Q: The target is an SCP domain-containing protein from Haemonchus placei.

Target sequence: MYTNDLVWSDEWAKKALDWAKSPEYSENVDPDLVVAGRRLIDNASDKPVWKKILDVLEDQFDEAEAELESLPPGTVYGCSGYMGTRNTKDDYVTAVCLYEKQ

Starting nanobody, numbered sequentially along the chain: QVQLQQSGGGLVQAGGSLRLSCAASGRTDKIRLMGWFRQAPGKEREFVGGILLSIEYITYADSVRGRFTISRDDAKATVYLQMNSLKPEDTAVYYCATSSSGDHKYRPENMEIWGQGTQVTVSS

Predicted starting complex, target first:
């Protein structure tokens, strides 16, 4: 509901994917607000990947509600998720939304 | 409430290395960002690098990129700043700071809790 005033950007979604895949250094990304989290994968679950990604984001959106509500109309954003490992030890679902005020 | 205890620092020759530590205690479950800042005499406090704890996303200021490394010890609630290839212009008081916000600009005025600071001096 509150995100109807926000503007989706494929460019920012690609940046969010880069963050989700490799949360290491990125010299060209400087968002105003980050909403992001990760959760250990339950491989026994039949839940599809996109729903696992949404579950991570729902927790993070609840925590960031006040910040999200304060974003000006026309704020550009993108979200993405990634399911994989960071150094091949554990499997995680990582979800990232990046916001840039205009 | 959160408390930050810093350790490390000191005097080193140019080209040398130091490791700073920032140990968080108290109600650390609300910390979203931890940042490292520094302040040289007569200058404003400036961002050095930071970490978004939920996904361990690390950001560095251009002036230290490639020379400084941030890392984390989950078991001890401690974040480190490894400083390599130190230069005289790195001389400053170094501070760690935390925020419960996702505001990723790491502006000093948005940081909520500050460590006590530690002096780093790099001689030529």
């Amino acid at each position: 509901m509150y995100t109807n005033d926000l503007v989706w950007s494929d460019e920012w979604a690609k940046k969010a994917l880069d963050w989700a895949k490799s949360p290491e250094y990125s010299e060209n990304v400087d968002p105003d607000l980050v909403v992001a989290g990760r959760r250990l994968i339950d491989n026994a679950s039949d839940k599809p990947v996109w729903k696992k990604i949404l579950d991570v984001l729902e927790d993070q959106f609840d925590e960031a509600e006040a910040e999200l509500e304060s974003l000006p109309p026309g704020t550009v954003y993108g979200c993405s998720g990634y399911m994989g490992t960071r150094n091949t030890k554990d499997d995680y679902v990582t979800a990232v939304c990046l916001y840039e005020k205009q | 409430q959160v408390q930050l205890q810093q350790s490390g620092g000191g005097l080193v020759q140019a080209g040398g290395s130091l490791r700073l530590s920032c140990a968080a205690s108290g109600r650390t479950d609300k910390i979203r960002l931890m940042g490292w800042f520094r302040q040289a005499p007569g200058k404003e406090r400036e961002f050095v690098g930071g970490i978004l704890l939920s996904i361990e996303y690390i950001t560095y200021a251009d002036s230290v990129r490639g020379r400084f490394t941030i890392s984390r010890d989950d078991a001890k609630a401690t974040v480190y700043l490894q400083m390599n290839s130190l230069k005289p212009e790195d001389t400053a008081v170094y501070y760690c700071a935390t925020s419960s916000s996702g505001d990723h600009k790491y502006r000093p005025e948005n940081m909520e809790i500050w460590g006590q600071g530690t002096q780093v001096t790099v001689s030529s």

A: All structures and outcomes here are computed, not measured by experiment.

Q: What do the binder mutations E56R and Y57T do in CDR2?

A: E56 forms a salt bridge with target R38, while Y57 lies against target W19, P23 and S26, hydrogen-bonding to W19 and S26. By the model, this candidate is far less likely to bind than the start. No reliable pose emerges. Arginine may repel R38, and threonine may leave the ring's space empty.

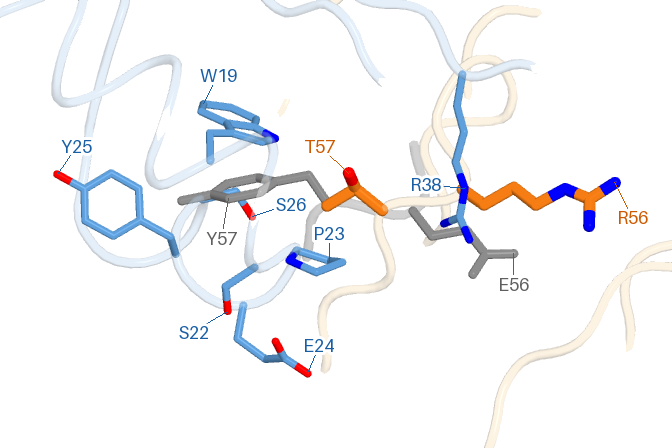
Binder Y57T and E56R, with old side chains gray, new ones orange and target residues, including W19, S26 and R38, blue. Each close-up shows one of several predicted models, with close polar atoms joined by dashes; the description keeps to bonds found in a majority of the models.

Q: What about H104Y in CDR3?

A: Binder H104 rests on target W19, P31 and V34 and shares a backbone hydrogen bond with target D32. The model makes binding far less likely than for the start and cannot place the nanobody with confidence. The larger ring may not fit this version of the loop.

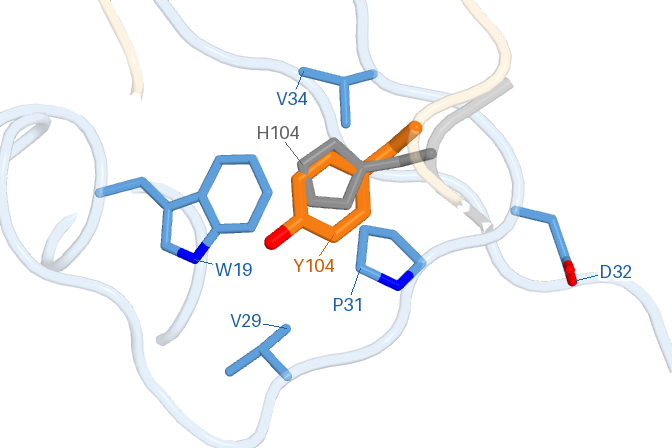
Binder H104Y with target W19, P31, D32 and V34.

Q: And Y57F with K105L?

A: Binder Y57 hydrogen-bonds to target W19 and S26, and K105, in CDR3, forms salt bridges with target D30 and D32. This candidate is predicted to be much less likely to bind than the start. Its pose is uncertain. Losing the hydroxyl, the positive charge or both could be responsible.

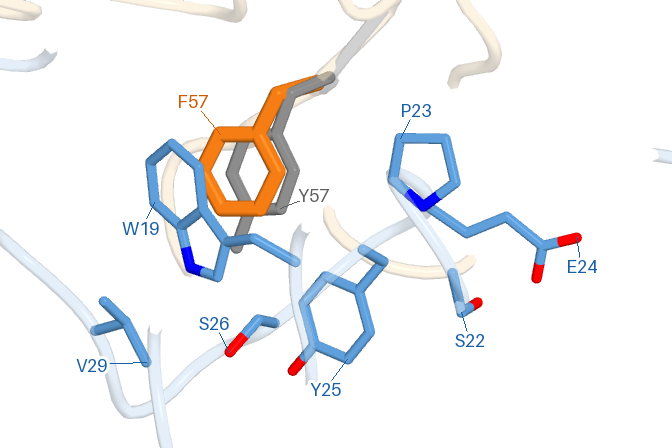
Binder Y57F laid onto the earlier pose, near target W19, P23 and S26.

Q: How do R32K and I58M fare?

A: Binder R32, in CDR1, forms a salt bridge with target E67 and hydrogen-bonds to the backbone of target E63. I58, in CDR2, only grazes the target loop from P23 to S26. By the model, the candidate is more likely to bind, and it becomes the running best.

Binder K32 keeps the salt bridge but gives up target E63, and M58 gains a backbone hydrogen bond with target P23. Two other hydrogen bonds go, from binder Y57 to target S26 and from binder H104 to target D32. Unbranched methionine may let the backbone settle closer, though neither mutation is tested alone.

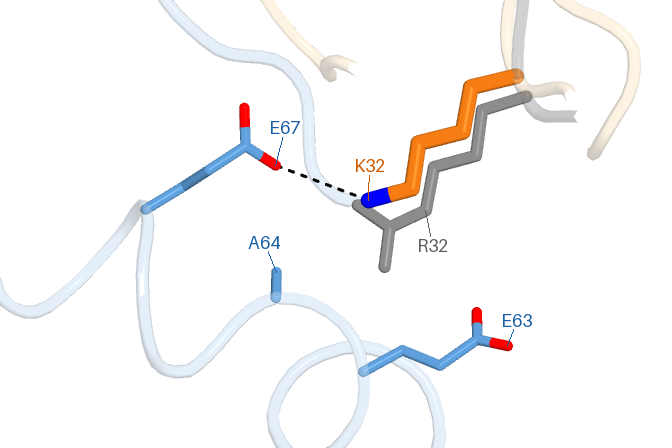
Binder R32K with target E63, A64 and E67.

Q: What does Y57D do to that design?

A: Binder Y57 now sits against target W19, P23 and E24. With aspartate, predicted binding is far less likely, and no dependable pose appears. A short acid probably covers W19 poorly and may repel E24.

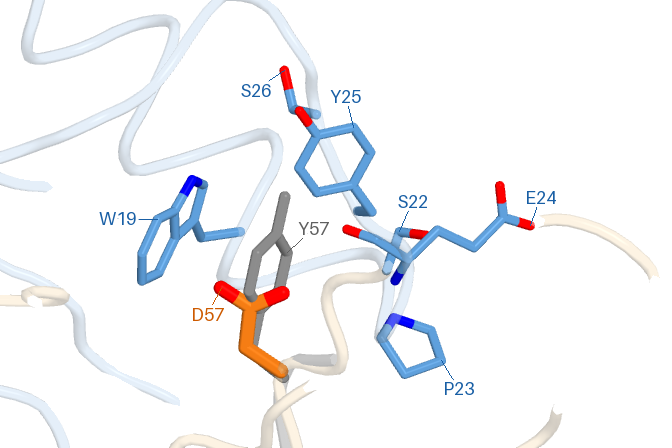
Binder Y57D laid onto the earlier pose, near target W19, P23 and E24.

Q: What about M58I with K105W?

A: Binder M58 has its backbone bond to target P23, while K105 contacts target D30 and pairs with the charge of target D32. The model rates this candidate far less likely to bind than the running best. Its placement is unresolved. Since the starting design tolerates isoleucine at 58, suspicion falls on the bulky, uncharged tryptophan beside two acids.

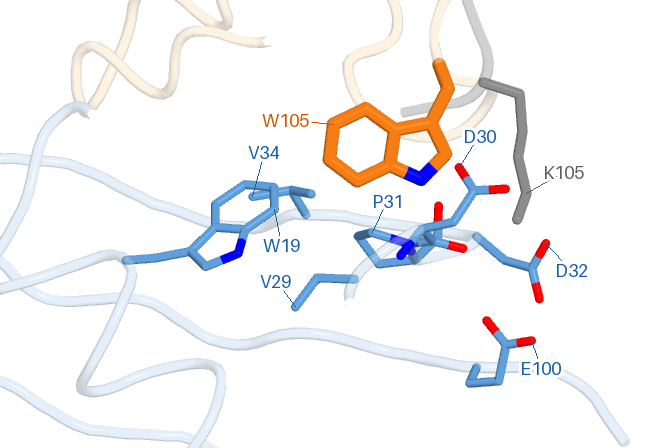
Binder K105W laid onto the earlier pose, near target D30, P31 and D32.

Q: And S101E with D103Y, both in CDR3?

A: Binder S101 hydrogen-bonds to target E67, and D103 only brushes target P31, D32, L33 and E67. Binding becomes much less likely in the model. Binder E101 sits close to the like charge of target E67, a plausible cause, while Y103 makes little contact. Binder E56 also loses its salt bridge to target R38, although I55 and Y57 gain hydrogen bonds to target R38 and S26, respectively.

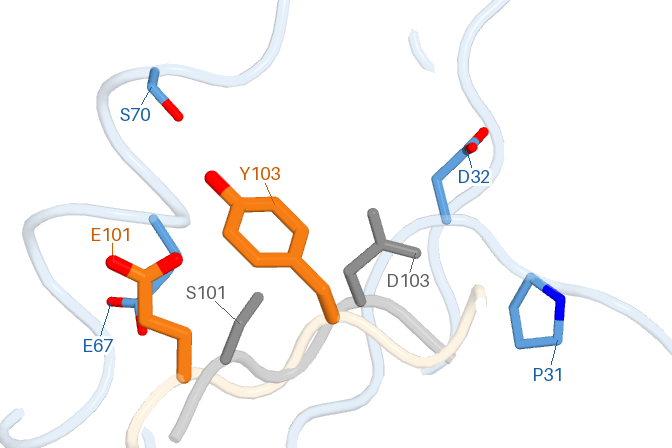
Binder D103Y and S101E with target D32, E67 and S70.

Q: What happens with S54K and Y57L?

A: Binder S54, in CDR2, hydrogen-bonds to the backbone of target A36, in a strand, and Y57 covers target W19, P23 and E24. By the model, the candidate is far less likely to bind. It finds no convincing pose. Lysine may be too long for serine's place, and leucine cannot offer tyrosine's flat ring or polar tip.

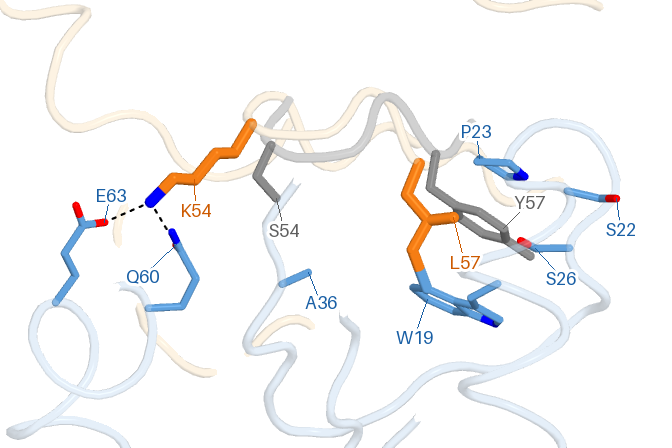
Binder Y57L and S54K with target W19, P23 and A36.

Q: And Y57I with T59S?

A: Binder Y57 has those same contacts, while T59, also in CDR2, has no lasting partner on the target. The computed chance of binding falls sharply. Binder I57 touches only target W19, S59 still has no steady contact, and K32 loses its salt bridge to target E67. Isoleucine's failure to reach the target's P23 loop is the likelier cause.

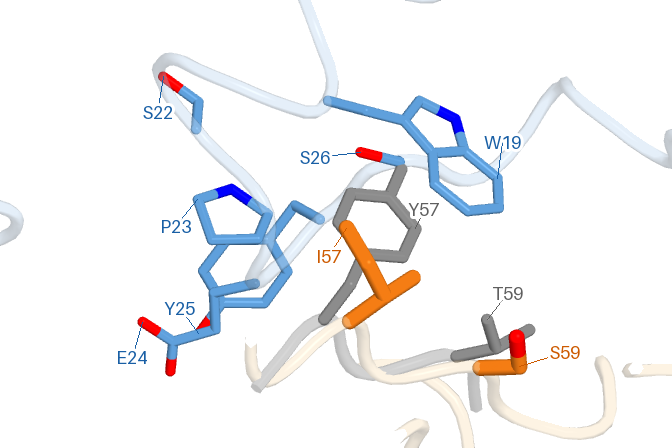
Binder Y57I and T59S with target W19, P23 and E24.

Q: What does Y57E do?

A: It removes the binder ring that rests on target W19, P23 and E24. This candidate is far less likely to bind, by the model, and has no trustworthy pose. As with aspartate, negative charge near target E24 may be the trouble.

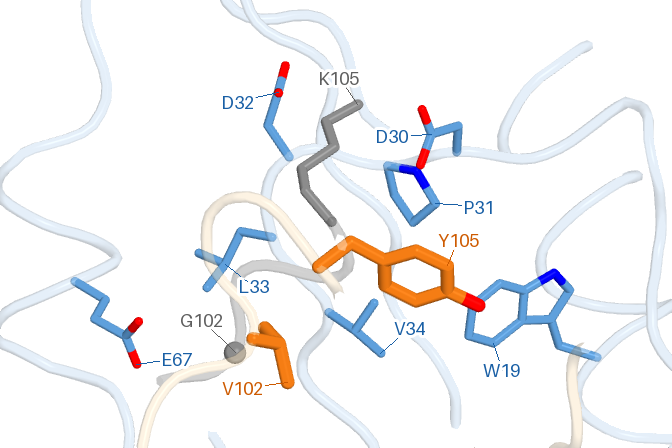
Binder K105Y and G102V laid onto the earlier pose, near target D30, D32, V34 and E67.

Q: How about G102V with K105Y, the candidate that comes just before Y57E?

A: The backbone of binder G102, in CDR3, hydrogen-bonds to target V34 and E67, and K105 meets target D30 and D32. The model finds binding far less likely and leaves the pose unsettled. Branched valine may crowd the target strand, and tyrosine cannot keep the salt bridge to D32.

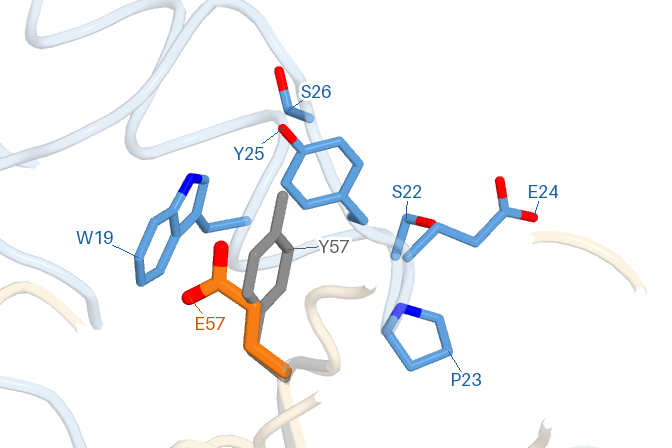
Binder Y57E laid onto the earlier pose, near target W19, P23 and E24.

Q: What about S101K with D103N?

A: Binder S101 hydrogen-bonds to target E67, and D103 skims the target around D32. Predicted binding is much less likely, with no clear pose. Although lysine complements the charge of E67, this spot may need a small side chain. A cost from D103N cannot be excluded.

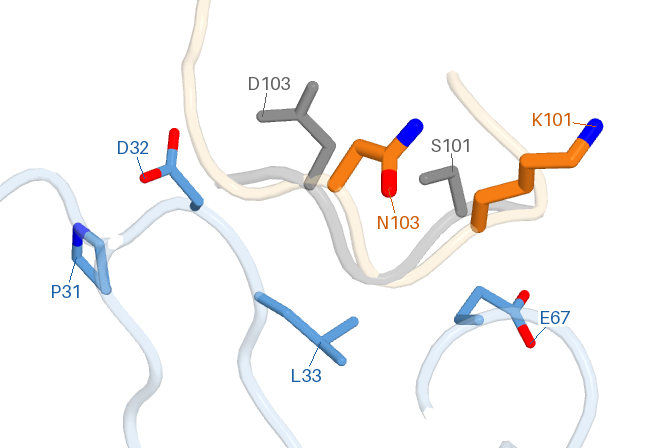
Binder D103N and S101K with target D32, L33 and E67.

Q: And I55M with H104F?

A: Binder I55, in CDR2, lies on target strand residues A36, G37 and T94, and H104 on target W19, P31 and V34. The candidate is far less likely to bind, according to the model, which cannot position it reliably. Flexible methionine may fit the strands less well, or position 104 may need a ring with a polar group.

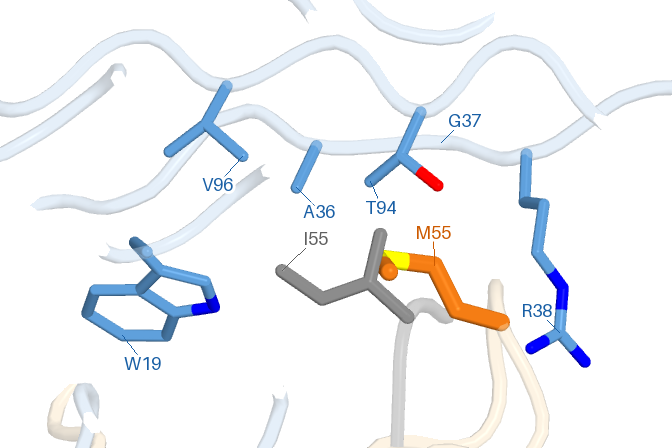
Binder I55M with target A36, G37, R38 and T94.

Q: What does Y57K do?

A: Binder Y57 still leans on target W19, P23 and E24. By the model, this candidate is about as likely to bind as the running best, which stays unchanged. Binder K57 lies along target W19 and P23 and hydrogen-bonds to P23 and S26, while M58 loses its backbone bond to target P23. Lysine's long stem and positive tip seem able to stand in for tyrosine, so a ring is not essential.

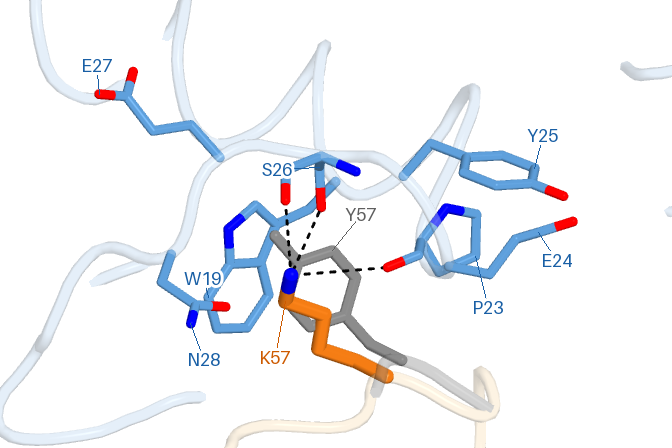
Binder Y57K with target W19, P23 and S26.

Q: How do G102S and D103E fare?

A: Binder G102 bonds through its backbone to target V34 and E67, while D103 makes only glancing contact. The model rates the pair more likely to bind, and both join the running best.

Binder S102 keeps those bonds, touches target L33 and adds a side-chain hydrogen bond to target E67, while E103 stays peripheral. Binder H104 regains its backbone bond to target D32, but K32 loses its salt bridge and K105 leaves target D30. The contacts suggest serine drives the gain, though no candidate isolates it.

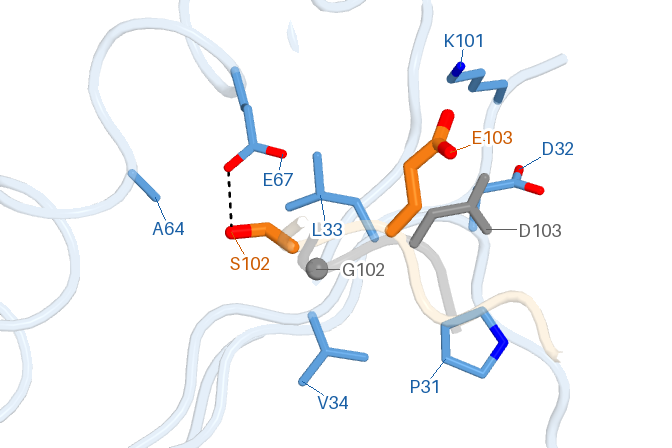
Binder G102S and D103E with target L33, V34 and E67.

Q: What does H104Y do in this background?

A: Binder H104 now touches target W19 and V34 and bonds to the backbone of target D32. With tyrosine, the candidate is more likely to bind, by the model, and becomes the running best. Y104 keeps those contacts and also reaches target P31. The same mutation is strongly disfavored in the starting design, so the intervening mutations, perhaps those at 102 and 103, appear to help the loop seat the larger ring.

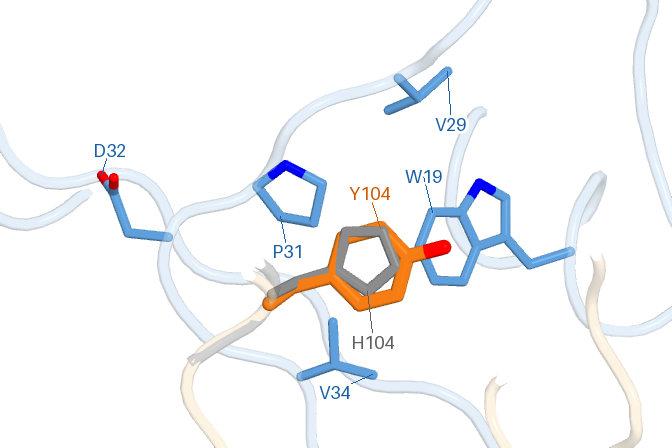
Binder H104Y with target W19, P31, D32 and V34.

Q: Which design is best overall?

A: The one carrying R32K, I58M, G102S, D103E and H104Y. By the model, it is far more likely to bind than the start, and its interface is confidently predicted.

Final sequence: QVQLQQSGGGLVQAGGSLRLSCAASGRTDKIKLMGWFRQAPGKEREFVGGILLSIEYMTYADSVRGRFTISRDDAKATVYLQMNSLKPEDTAVYYCATSSSSEYKYRPENMEIWGQGTQVTVSS

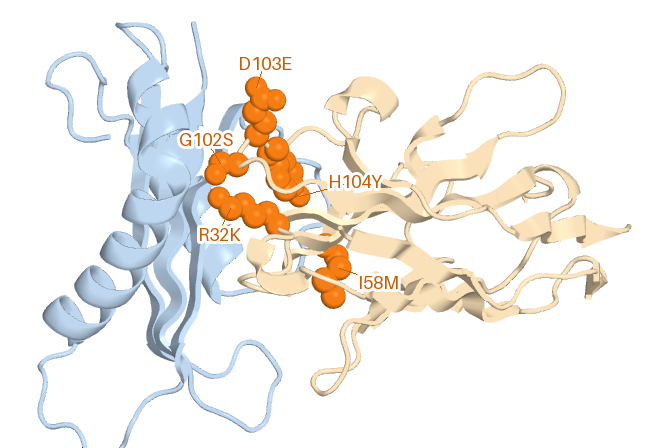
The whole final complex, with the target pale blue, the binder pale orange and side chains that differ from the start as orange spheres.

Q: What does this target want from a binder?

A: The predictions favor a CDR3 whose backbone pairs with the target strand at D32 and V34. Small serines at binder 101 and 102 bond to target E67, and lysine at 105 meets target D32. Tyrosine at 104 covers target W19, P31 and V34, but is favored only in the later background.

In CDR2, they favor serine at 54 and isoleucine at 55 against the strand around target A36, an acid at 56 facing target R38, and a backbone bond from M58 to target P23. Binder position 57 suits tyrosine or lysine, which span target W19 and P23 and end in a hydrogen-bond donor.

They disfavor acids at 57. Less certainly, since these mutations come in pairs, they also disfavor long charged side chains at 54 or 101, valine at 102, charge reversal at 56 and loss of the positive charge at 105.